User: A tryptophan on a strand, beside a helix bearing two glutamates, marks this site on ribosome-binding factor A from unclassified Actinomycetes.

The target is: MAPDLAVRQEFLKTLEGKLEVAAINNPKAISSWKLSSSLDYVTIMCTEESLSEPLIEHIATSVTRLLGVGKRLNMVDRALRAVTVECLPEAGNSVLLRRVYAVD

The starting nanobody is: QVQLQESGGGLVQAGGSLRLSCAASGSTLSGNSVGWYRQAPGKQRELVAHSSRDGYARYADSVKGRFTISRDNAKNTVYLQMNSLKPEDTAVYYCNAIILIREGVRKRYWGQGTQVTVSS

Structure prediction before any mutation:
């Protein structure tokens, strides 16, 4: 049985919540973020001084794990295979870090 | 354009109370996270209180039981009630919101800060 719209919306709020918690706990490192509508791309605006690879790995792992659950629950397109996580500086378009993560 | 304006700071004696206000314009606070951070001279900015998009409040251990965050969505305003103030609460207090500015995009905004000074 397919989940109703309200259940699907709560799943998406939970997914965005991973990014929100990270931003709340890292006020100097994260100034903004974008999650693509296809859920395969996460962009984080951050500073080189405050950028932490463990922080980015934590965010990515949290997001990809939840996306995998969403695929199994038919809340996320089952064709989704990977998500790209990239960090950009607040000014300019240089990529500070880009990693691709599998979504099982 | 989103702007956050703090008010309510000032000088108060230890044991006293203050209520900080943060009025938002250019976007709604409803459905977005909002909170208060503080920074004392020579120290890092630290989270004081946060109200999630779902309305759950979270507090730093040092202020639990003394500070309360609340919202008035009709006035597009968030408050920090600060009771039983101590000299170590002396800092600049900053309102902060993480606001959905377009589909899938959230951005952090800061107020200018309001000084709270607690004398012994």
């Amino acid at each position: 049985m397919a989940p109703d719209l309200a259940v699907r919306q709560e799943f998406l709020k939970t997914l965005e919540g991973k990014l929100e918690v990270a931003a709340i706990n890292n006020p100097k490192a994260i100034s903004s973020w974008k999650l693509s509508s296809s859920l395969d791309y996460v962009t984080i605006m951050c500073t080189e001084e405050s950028l932490s690879e463990p922080l980015i790995e934590h965010i990515a792992t949290s997001v990809t794990r939840l996306l995998g659950v969403g695929k199994r629950l038919n809340m996320v397109d089952r064709a989704l295979r990977a998500v790209t996580v990239e960090c950009l500086p607040e000014a300019g378009n240089s990529v500070l870090l880009r990693r691709v993560y599998a979504v099982d | 354009q989103v702007q956050l304006q703090e008010s309510g700071g000032g000088l108060v004696q230890a044991g006293g109370s203050l209520r900080l206000s943060c009025a938002a314009s250019g976007s709604t606070l409803s459905g977005n996270s909002v909170g208060w951070y503080r920074q004392a001279p020579g120290k890092q900015r630290e989270l004081v209180a946060h109200s999630s998009r779902d309305g759950y409040a979270r507090y730093a251990d040092s202020v639990k039981g003394r500070f309360t965050i609340s919202r008035d969505n009709a006035k597009n305003t968030v408050y920090l009630q600060m009771n039983s103030l101590k000299p170590e609460d002396t800092a600049v207090y900053y309102c902060n919101a993480i606001i959905l500015i377009r589909e899938g995009v959230r951005k952090r905004y800061w107020g200018q800060g309001t000084q709270v000074t607690v004398s012994s």

How do they meet?

Advisor: The binder's CDR3 pairs backbone to backbone with the strand around target Trp33. Its CDR1, CDR2 and framework meet target Glu20 and Ile24 on the helix and Pro27 in a loop. Numbering is sequential, without an antibody scheme. All structures and binding changes here are computational predictions, with nothing measured at the bench.

User: Would the binder lose grip with E103T+R108M?

Advisor: No, its predicted grip stays about the same, so the start remains the incumbent, or best so far. In CDR3, Met108 keeps the backbone pairing with target Ser31 and the packing on Pro27, but loses arginine's hydrogen bonds to the Ala23 and Ile30 backbone. Added packing may compensate. Binder Glu103 had little contact to lose.

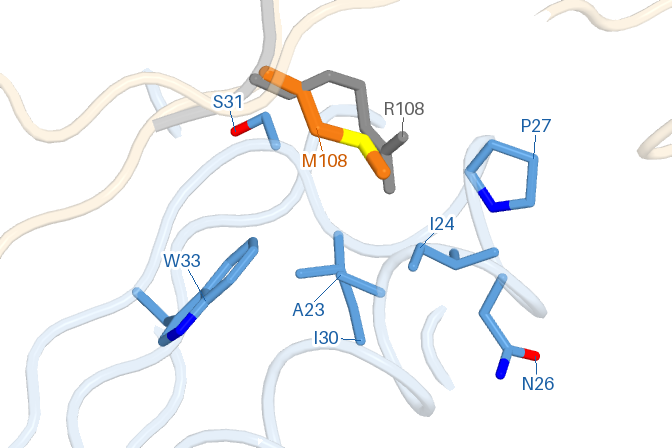
R108M near target Ala23, Pro27 and Ser31, with the old side chain gray, the new orange and target residues blue. In every panel, a dashed line is a polar contact in that particular model; some don't hold up in repeat predictions, and the text doesn't count them.

User: Which way does H50I+R58K shift affinity?

Advisor: Neither way appreciably, by prediction. In CDR2, Ile50 rests against target Ile24 as histidine did. Lys58 loses arginine's hydrogen bond to target Asn25, which seems dispensable.

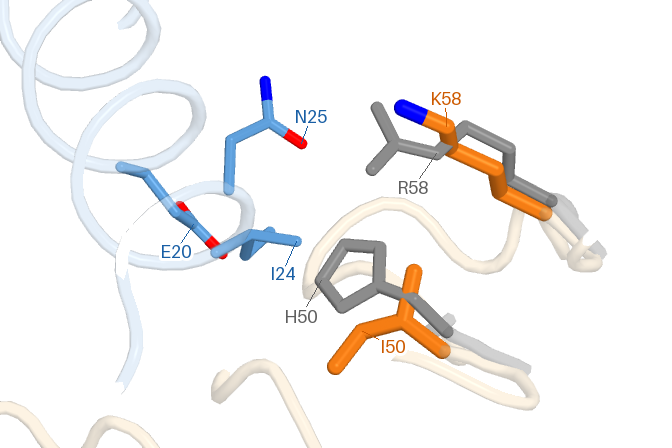
H50I+R58K near target Ile24 and Asn25.

User: Does S33Q+H50R+G104E improve or spoil binding?

Advisor: It is predicted to spoil it badly, leaving no reliable pose. Binder Ser33, in CDR1, hydrogen-bonded to target Glu20, His50 met Ile24, and Gly104 paired with Leu35. All three replacements are larger, so crowding is plausible.

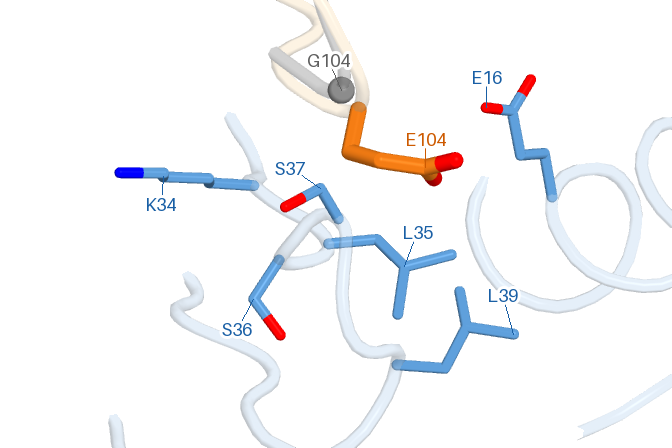
G104E overlaid on the incumbent's pose, near target Lys34 and Leu35.

User: Should I worry about R53P+I98V+G104S?

Advisor: Yes, predicted binding is far worse, and the placement uncertain. Proline cannot make binder Arg53's salt bridges to target Glu16 and Glu20, and may distort CDR2. Valine also shortens the side chain that met target Ala23. No single cause is isolated.

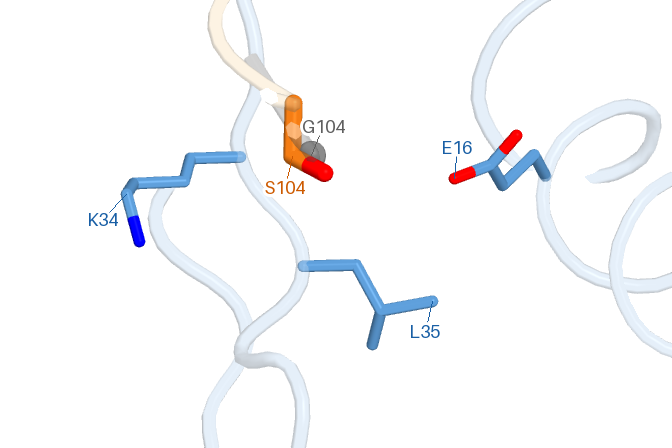
G104S near target Lys34 and Leu35.

User: Does S33D+R106S+R108K retain less affinity than the incumbent?

Advisor: Yes, far less in the model, which finds no convincing pose. Binder Asp33 would bring negative charge toward target Glu20, while Ser106 gives up the arginine that bridged to Glu16 and lay against Trp33. Lys108 may not reproduce arginine's hydrogen bonds.

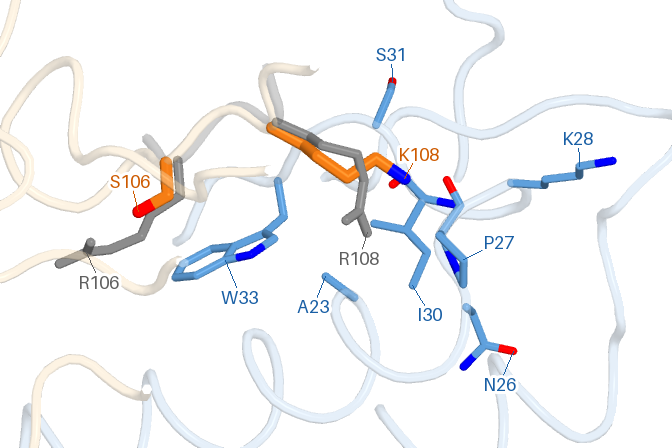
R108K+R106S overlaid on the incumbent's pose, near target Pro27, Ser31 and Trp33.

User: Does the binder do better with S33A+G104A+R108Y?

Advisor: No, it is predicted to do much worse, with no dependable pose. Ala33 lacks the hydroxyl that bonded to target Glu20, Ala104 restricts a flexible backbone, and Tyr108 may be too bulky beside target Pro27.

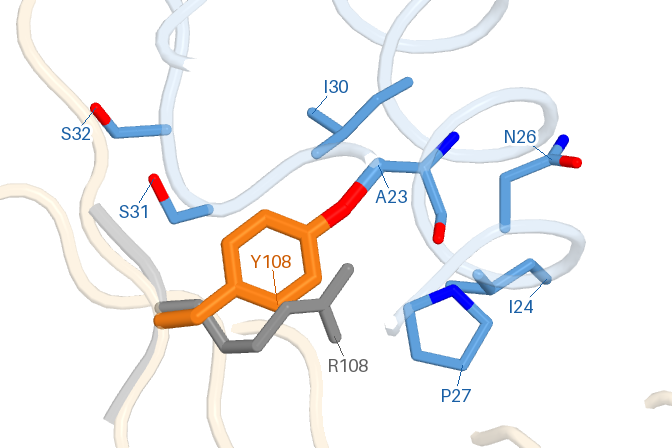
R108Y near target Ala23, Pro27 and Ile30.

User: Would R53H+R108H loosen the grip?

Advisor: No, the predicted grip tightens, making this the incumbent. His108 keeps arginine's hydrogen bonds to the target's Ala23 and Ile30 backbone with a compact, less flexible side chain. Yet His53 loses both salt bridges, and binder Arg58 lets go of target Asn25, so the contacts do not fully explain the gain.

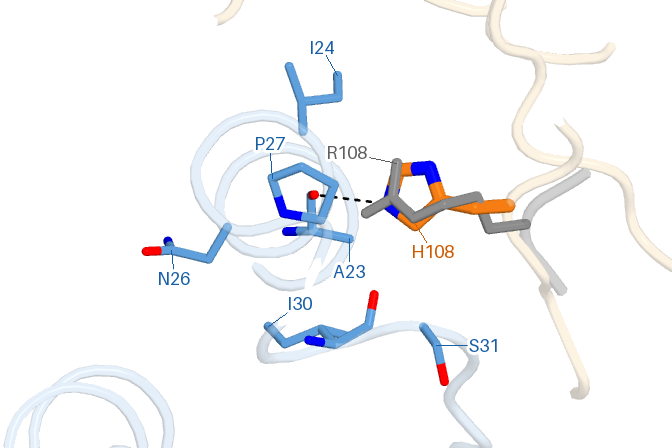
R108H near target Ala23, Pro27 and Ile30.

User: Where does K107E+H108R send affinity?

Advisor: Downward, by prediction. Glu107 still lies against target Ser32, and Arg108 makes the same hydrogen bonds as histidine. Contacts offer little explanation; the charge reversal or the return to a flexible arginine could be responsible.

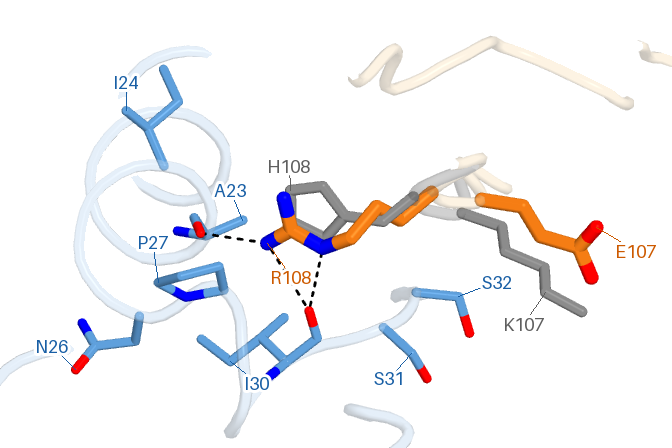
H108R+K107E near target Ala23, Ile30 and Ser32.

User: Does S52D+E103T+R106Y help or harm?

Advisor: It harms predicted binding greatly, and the pose shifts. In CDR2, Asp52 puts negative charge close to target Glu20, a likely repulsion. Tyr106 keeps its hold on target Trp33 but trades the Glu16 salt bridge for a hydrogen bond.

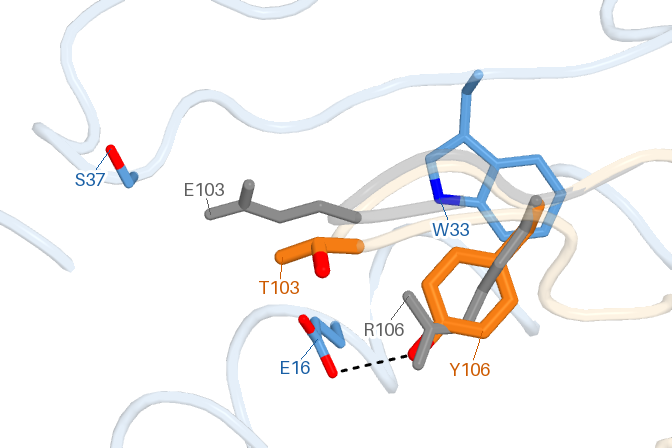
R106Y+E103T near target Glu16, Trp33 and Ser37.

User: Could R58A+V105Q+R106L wreck binding?

Advisor: Yes, predicted binding falls sharply, with no trustworthy pose. Ala58 removes a side chain that had settled against target Val21 and Ile24, Gln105 replaces the valine against Lys34, and Leu106 cannot bridge to Glu16. Their shares are unclear.

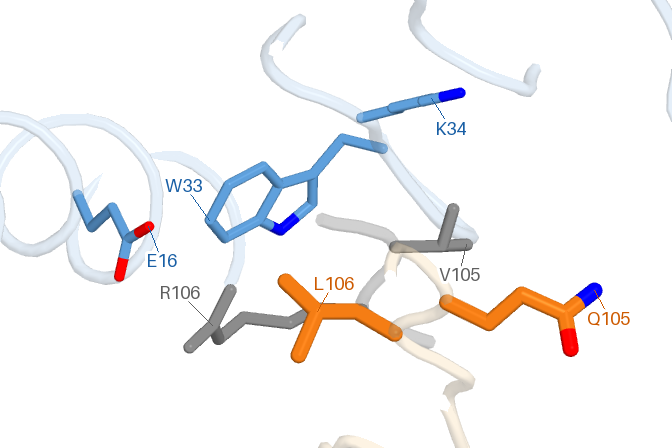
R106L+V105Q overlaid on the incumbent's pose, near target Glu16, Trp33 and Lys34.

User: Is less affinity left after S33D+S52V?

Advisor: Yes, far less is predicted, and docking is uncertain. Both binder serines sat by target Glu20. Asp33 swaps a hydrogen-bond donor for a like charge, the likelier problem, though branched Val52 may also fit poorly.

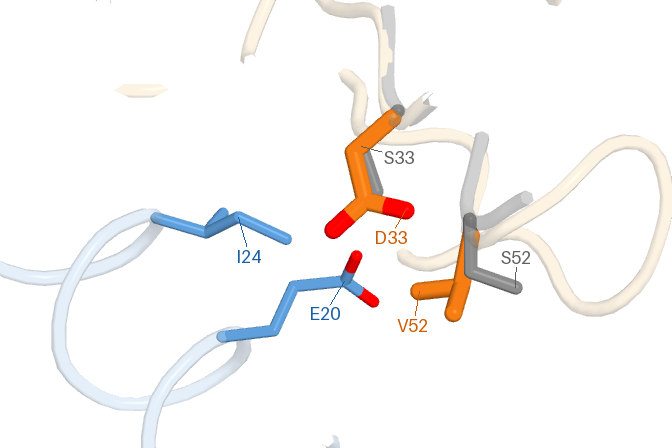
S33D+S52V overlaid on the incumbent's pose, near target Glu20 and Ile24.

User: Is binding better with V105Y+R106I+H108V?

Advisor: No, far worse in the model. Tyr105 touches more of the target, but Ile106 loses the Glu16 salt bridge, and Val108 loses the bonds to target Ala23, Ile30 and Ser31. The pose shifts, breaking framework Tyr37's hydrogen bond to target Ile24. Extra packing apparently cannot replace that anchoring.

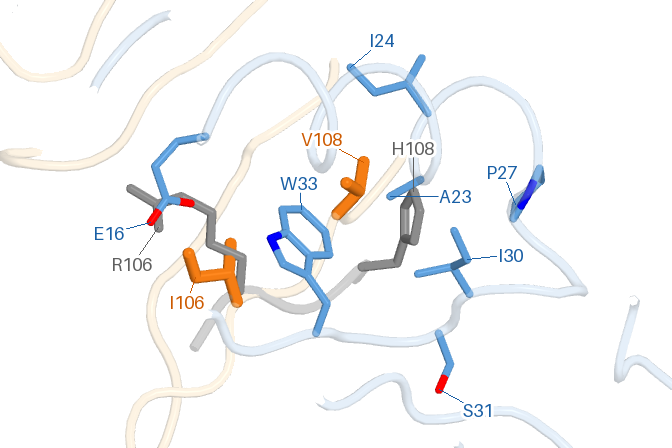
H108V+R106I near target Ile24, Pro27 and Trp33.

User: Would the grip slacken with H50M+H53Y?

Advisor: Yes, it is predicted to loosen. Met50 still meets target Ile24, while Tyr53 adds packing on Glu20 and a hydrogen bond to the Lys13 backbone. These contacts do not account for the decline.

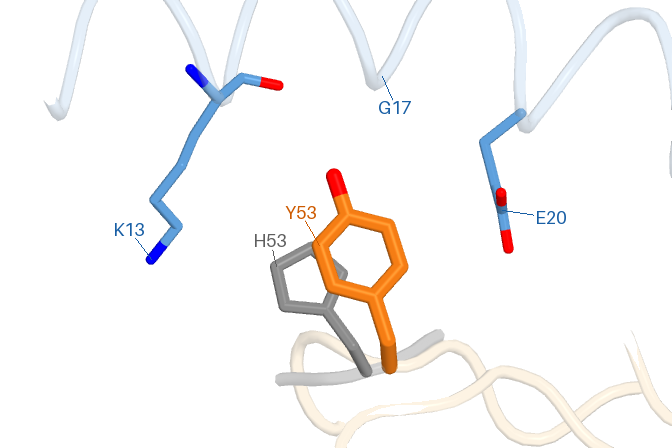
H53Y near target Lys13, Gly17 and Glu20.

User: How does S52Y+I98L+R106K move affinity?

Advisor: Affinity likely drops. Tyr52 reaches target Val21 and Ile24, Leu98 leans on Glu20, and Lys106 bridges to Glu20 instead of Glu16. Three side chains rearranged along one helix may fit less well, though contacts show no clear culprit.

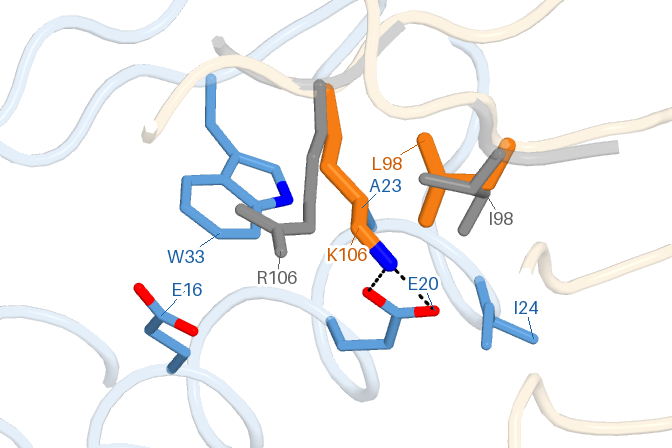
R106K+I98L near target Glu16, Glu20 and Trp33.

User: Does G104S+V105A+R106H improve or spoil things?

Advisor: Neither; predicted binding holds about steady. Ser104 and Ala105 give up contacts with target Leu35 and Lys34, though binder Glu103 gains a backbone hydrogen bond to Lys34. His106 loses the Glu16 salt bridge but keeps packing and pairing with Trp33. That bridge therefore looks optional, and G104S alone seems unlikely to explain the earlier collapse.

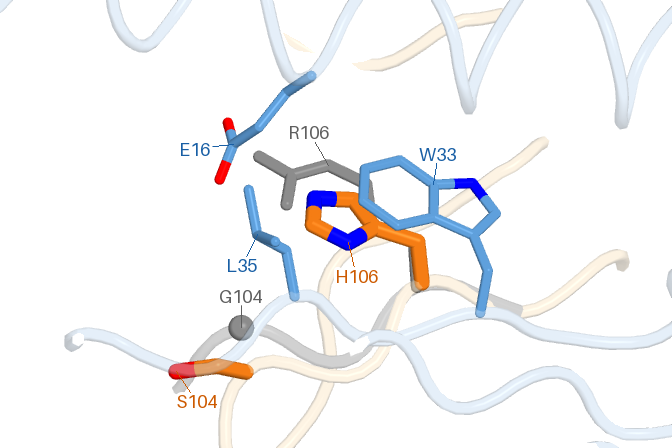
R106H+G104S near target Glu16, Trp33 and Leu35.

User: Is S52L+R106H+K107R cause for concern?

Advisor: No, it should enhance binding, and becomes the incumbent. Leu52 covers target Glu20 and Ile24, which serine scarcely reached, and binder His53 now bonds to Glu20. His106 stays with target Trp33 and Arg107 with Ser32, though the Leu35 pairing goes. Leucine's nonpolar packing is a plausible source of the gain, but is not isolated.

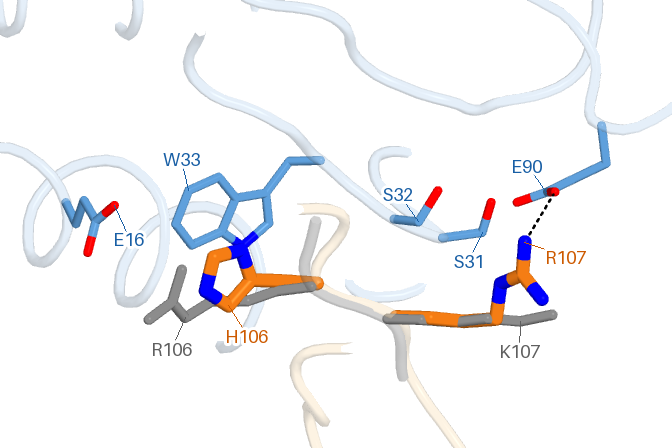
R106H+K107R near target Glu16, Ser32 and Trp33.

User: Does H53S+Y56R+I101T retain less affinity?

Advisor: No, it is predicted to hold more, and takes over as incumbent. Ser53 keeps both backbone and side-chain hydrogen bonds to target Glu20 with less bulk. Binder positions 56 and 101 make no lasting target contact before or after, so the gain has no obvious contact explanation.

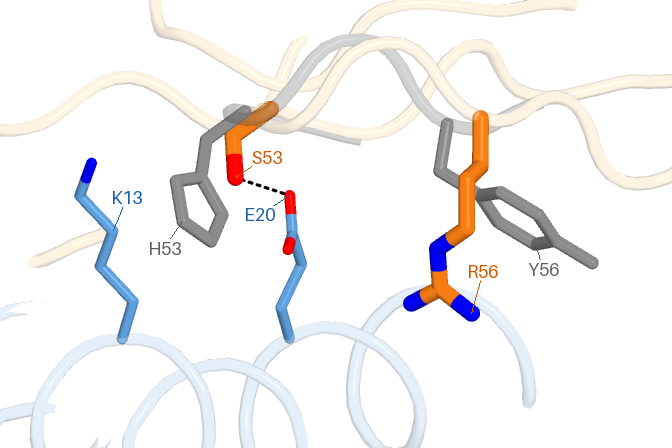
H53S+Y56R near target Lys13 and Glu20.

User: Does R58G+V105D+R107E bind better?

Advisor: No, far worse by prediction, with no credible pose. Gly58 removes a marginal contact, while Asp105 and Glu107 replace the side chains against target Lys34 and Ser32. The added negative charge may suit this site poorly, or weaken the strand pairing.

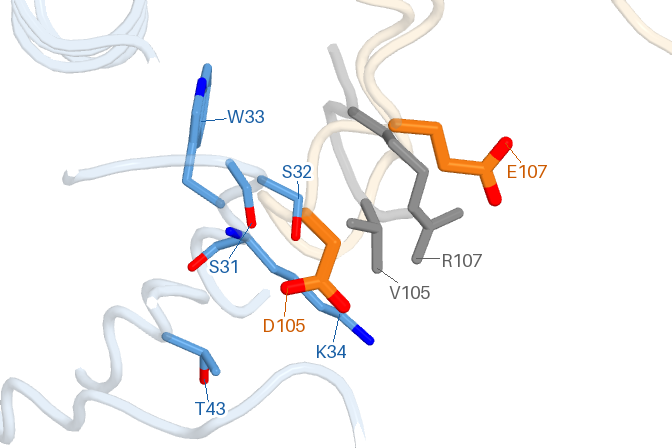
V105D+R107E overlaid on the incumbent's pose, near target Ser32, Trp33 and Lys34.

User: Which design comes out best?

Advisor: The one carrying S52L+R53S+Y56R+I101T+R106H+K107R+R108H, with a confidently modelled interface and far better predicted binding than the start.

Its sequence is: QVQLQESGGGLVQAGGSLRLSCAASGSTLSGNSVGWYRQAPGKQRELVAHSLSDGRARYADSVKGRFTISRDNAKNTVYLQMNSLKPEDTAVYYCNAIILTREGVHRHYWGQGTQVTVSS

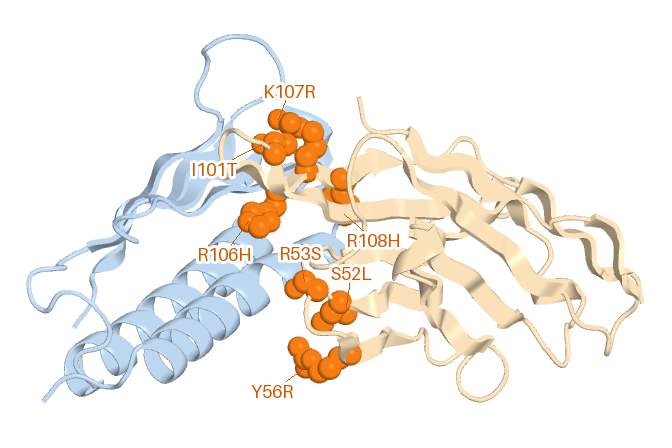
The final complex, target pale blue and binder pale orange, with side chains that differ from the start as orange spheres.

User: What does this target want from a binder?

Advisor: The predictions favor a CDR3 paired with the backbone of target Ser31 and Trp33. Histidine suits binder position 106, against Trp33, and position 108, where it bonds to the Ala23 and Ile30 backbone. Valine at 105 and lysine or arginine at 107 accompany every improvement.

Along the helix, they favor small hydroxyl side chains at binder positions 33 and 53 beside target Glu20, with leucine at 52 covering Ile24. Binder Tyr37, Leu47, His50, Ile98 and Trp110 complete the packing on target Ala23, Ile24 and Pro27. Salt bridges appear unnecessary.

The predictions disfavor aspartate near target Glu20, glutamate at binder position 107, replacing binder Ser33, and tyrosine or valine at 108. Each of these was tried alongside other mutations, so the individual preferences remain inferences.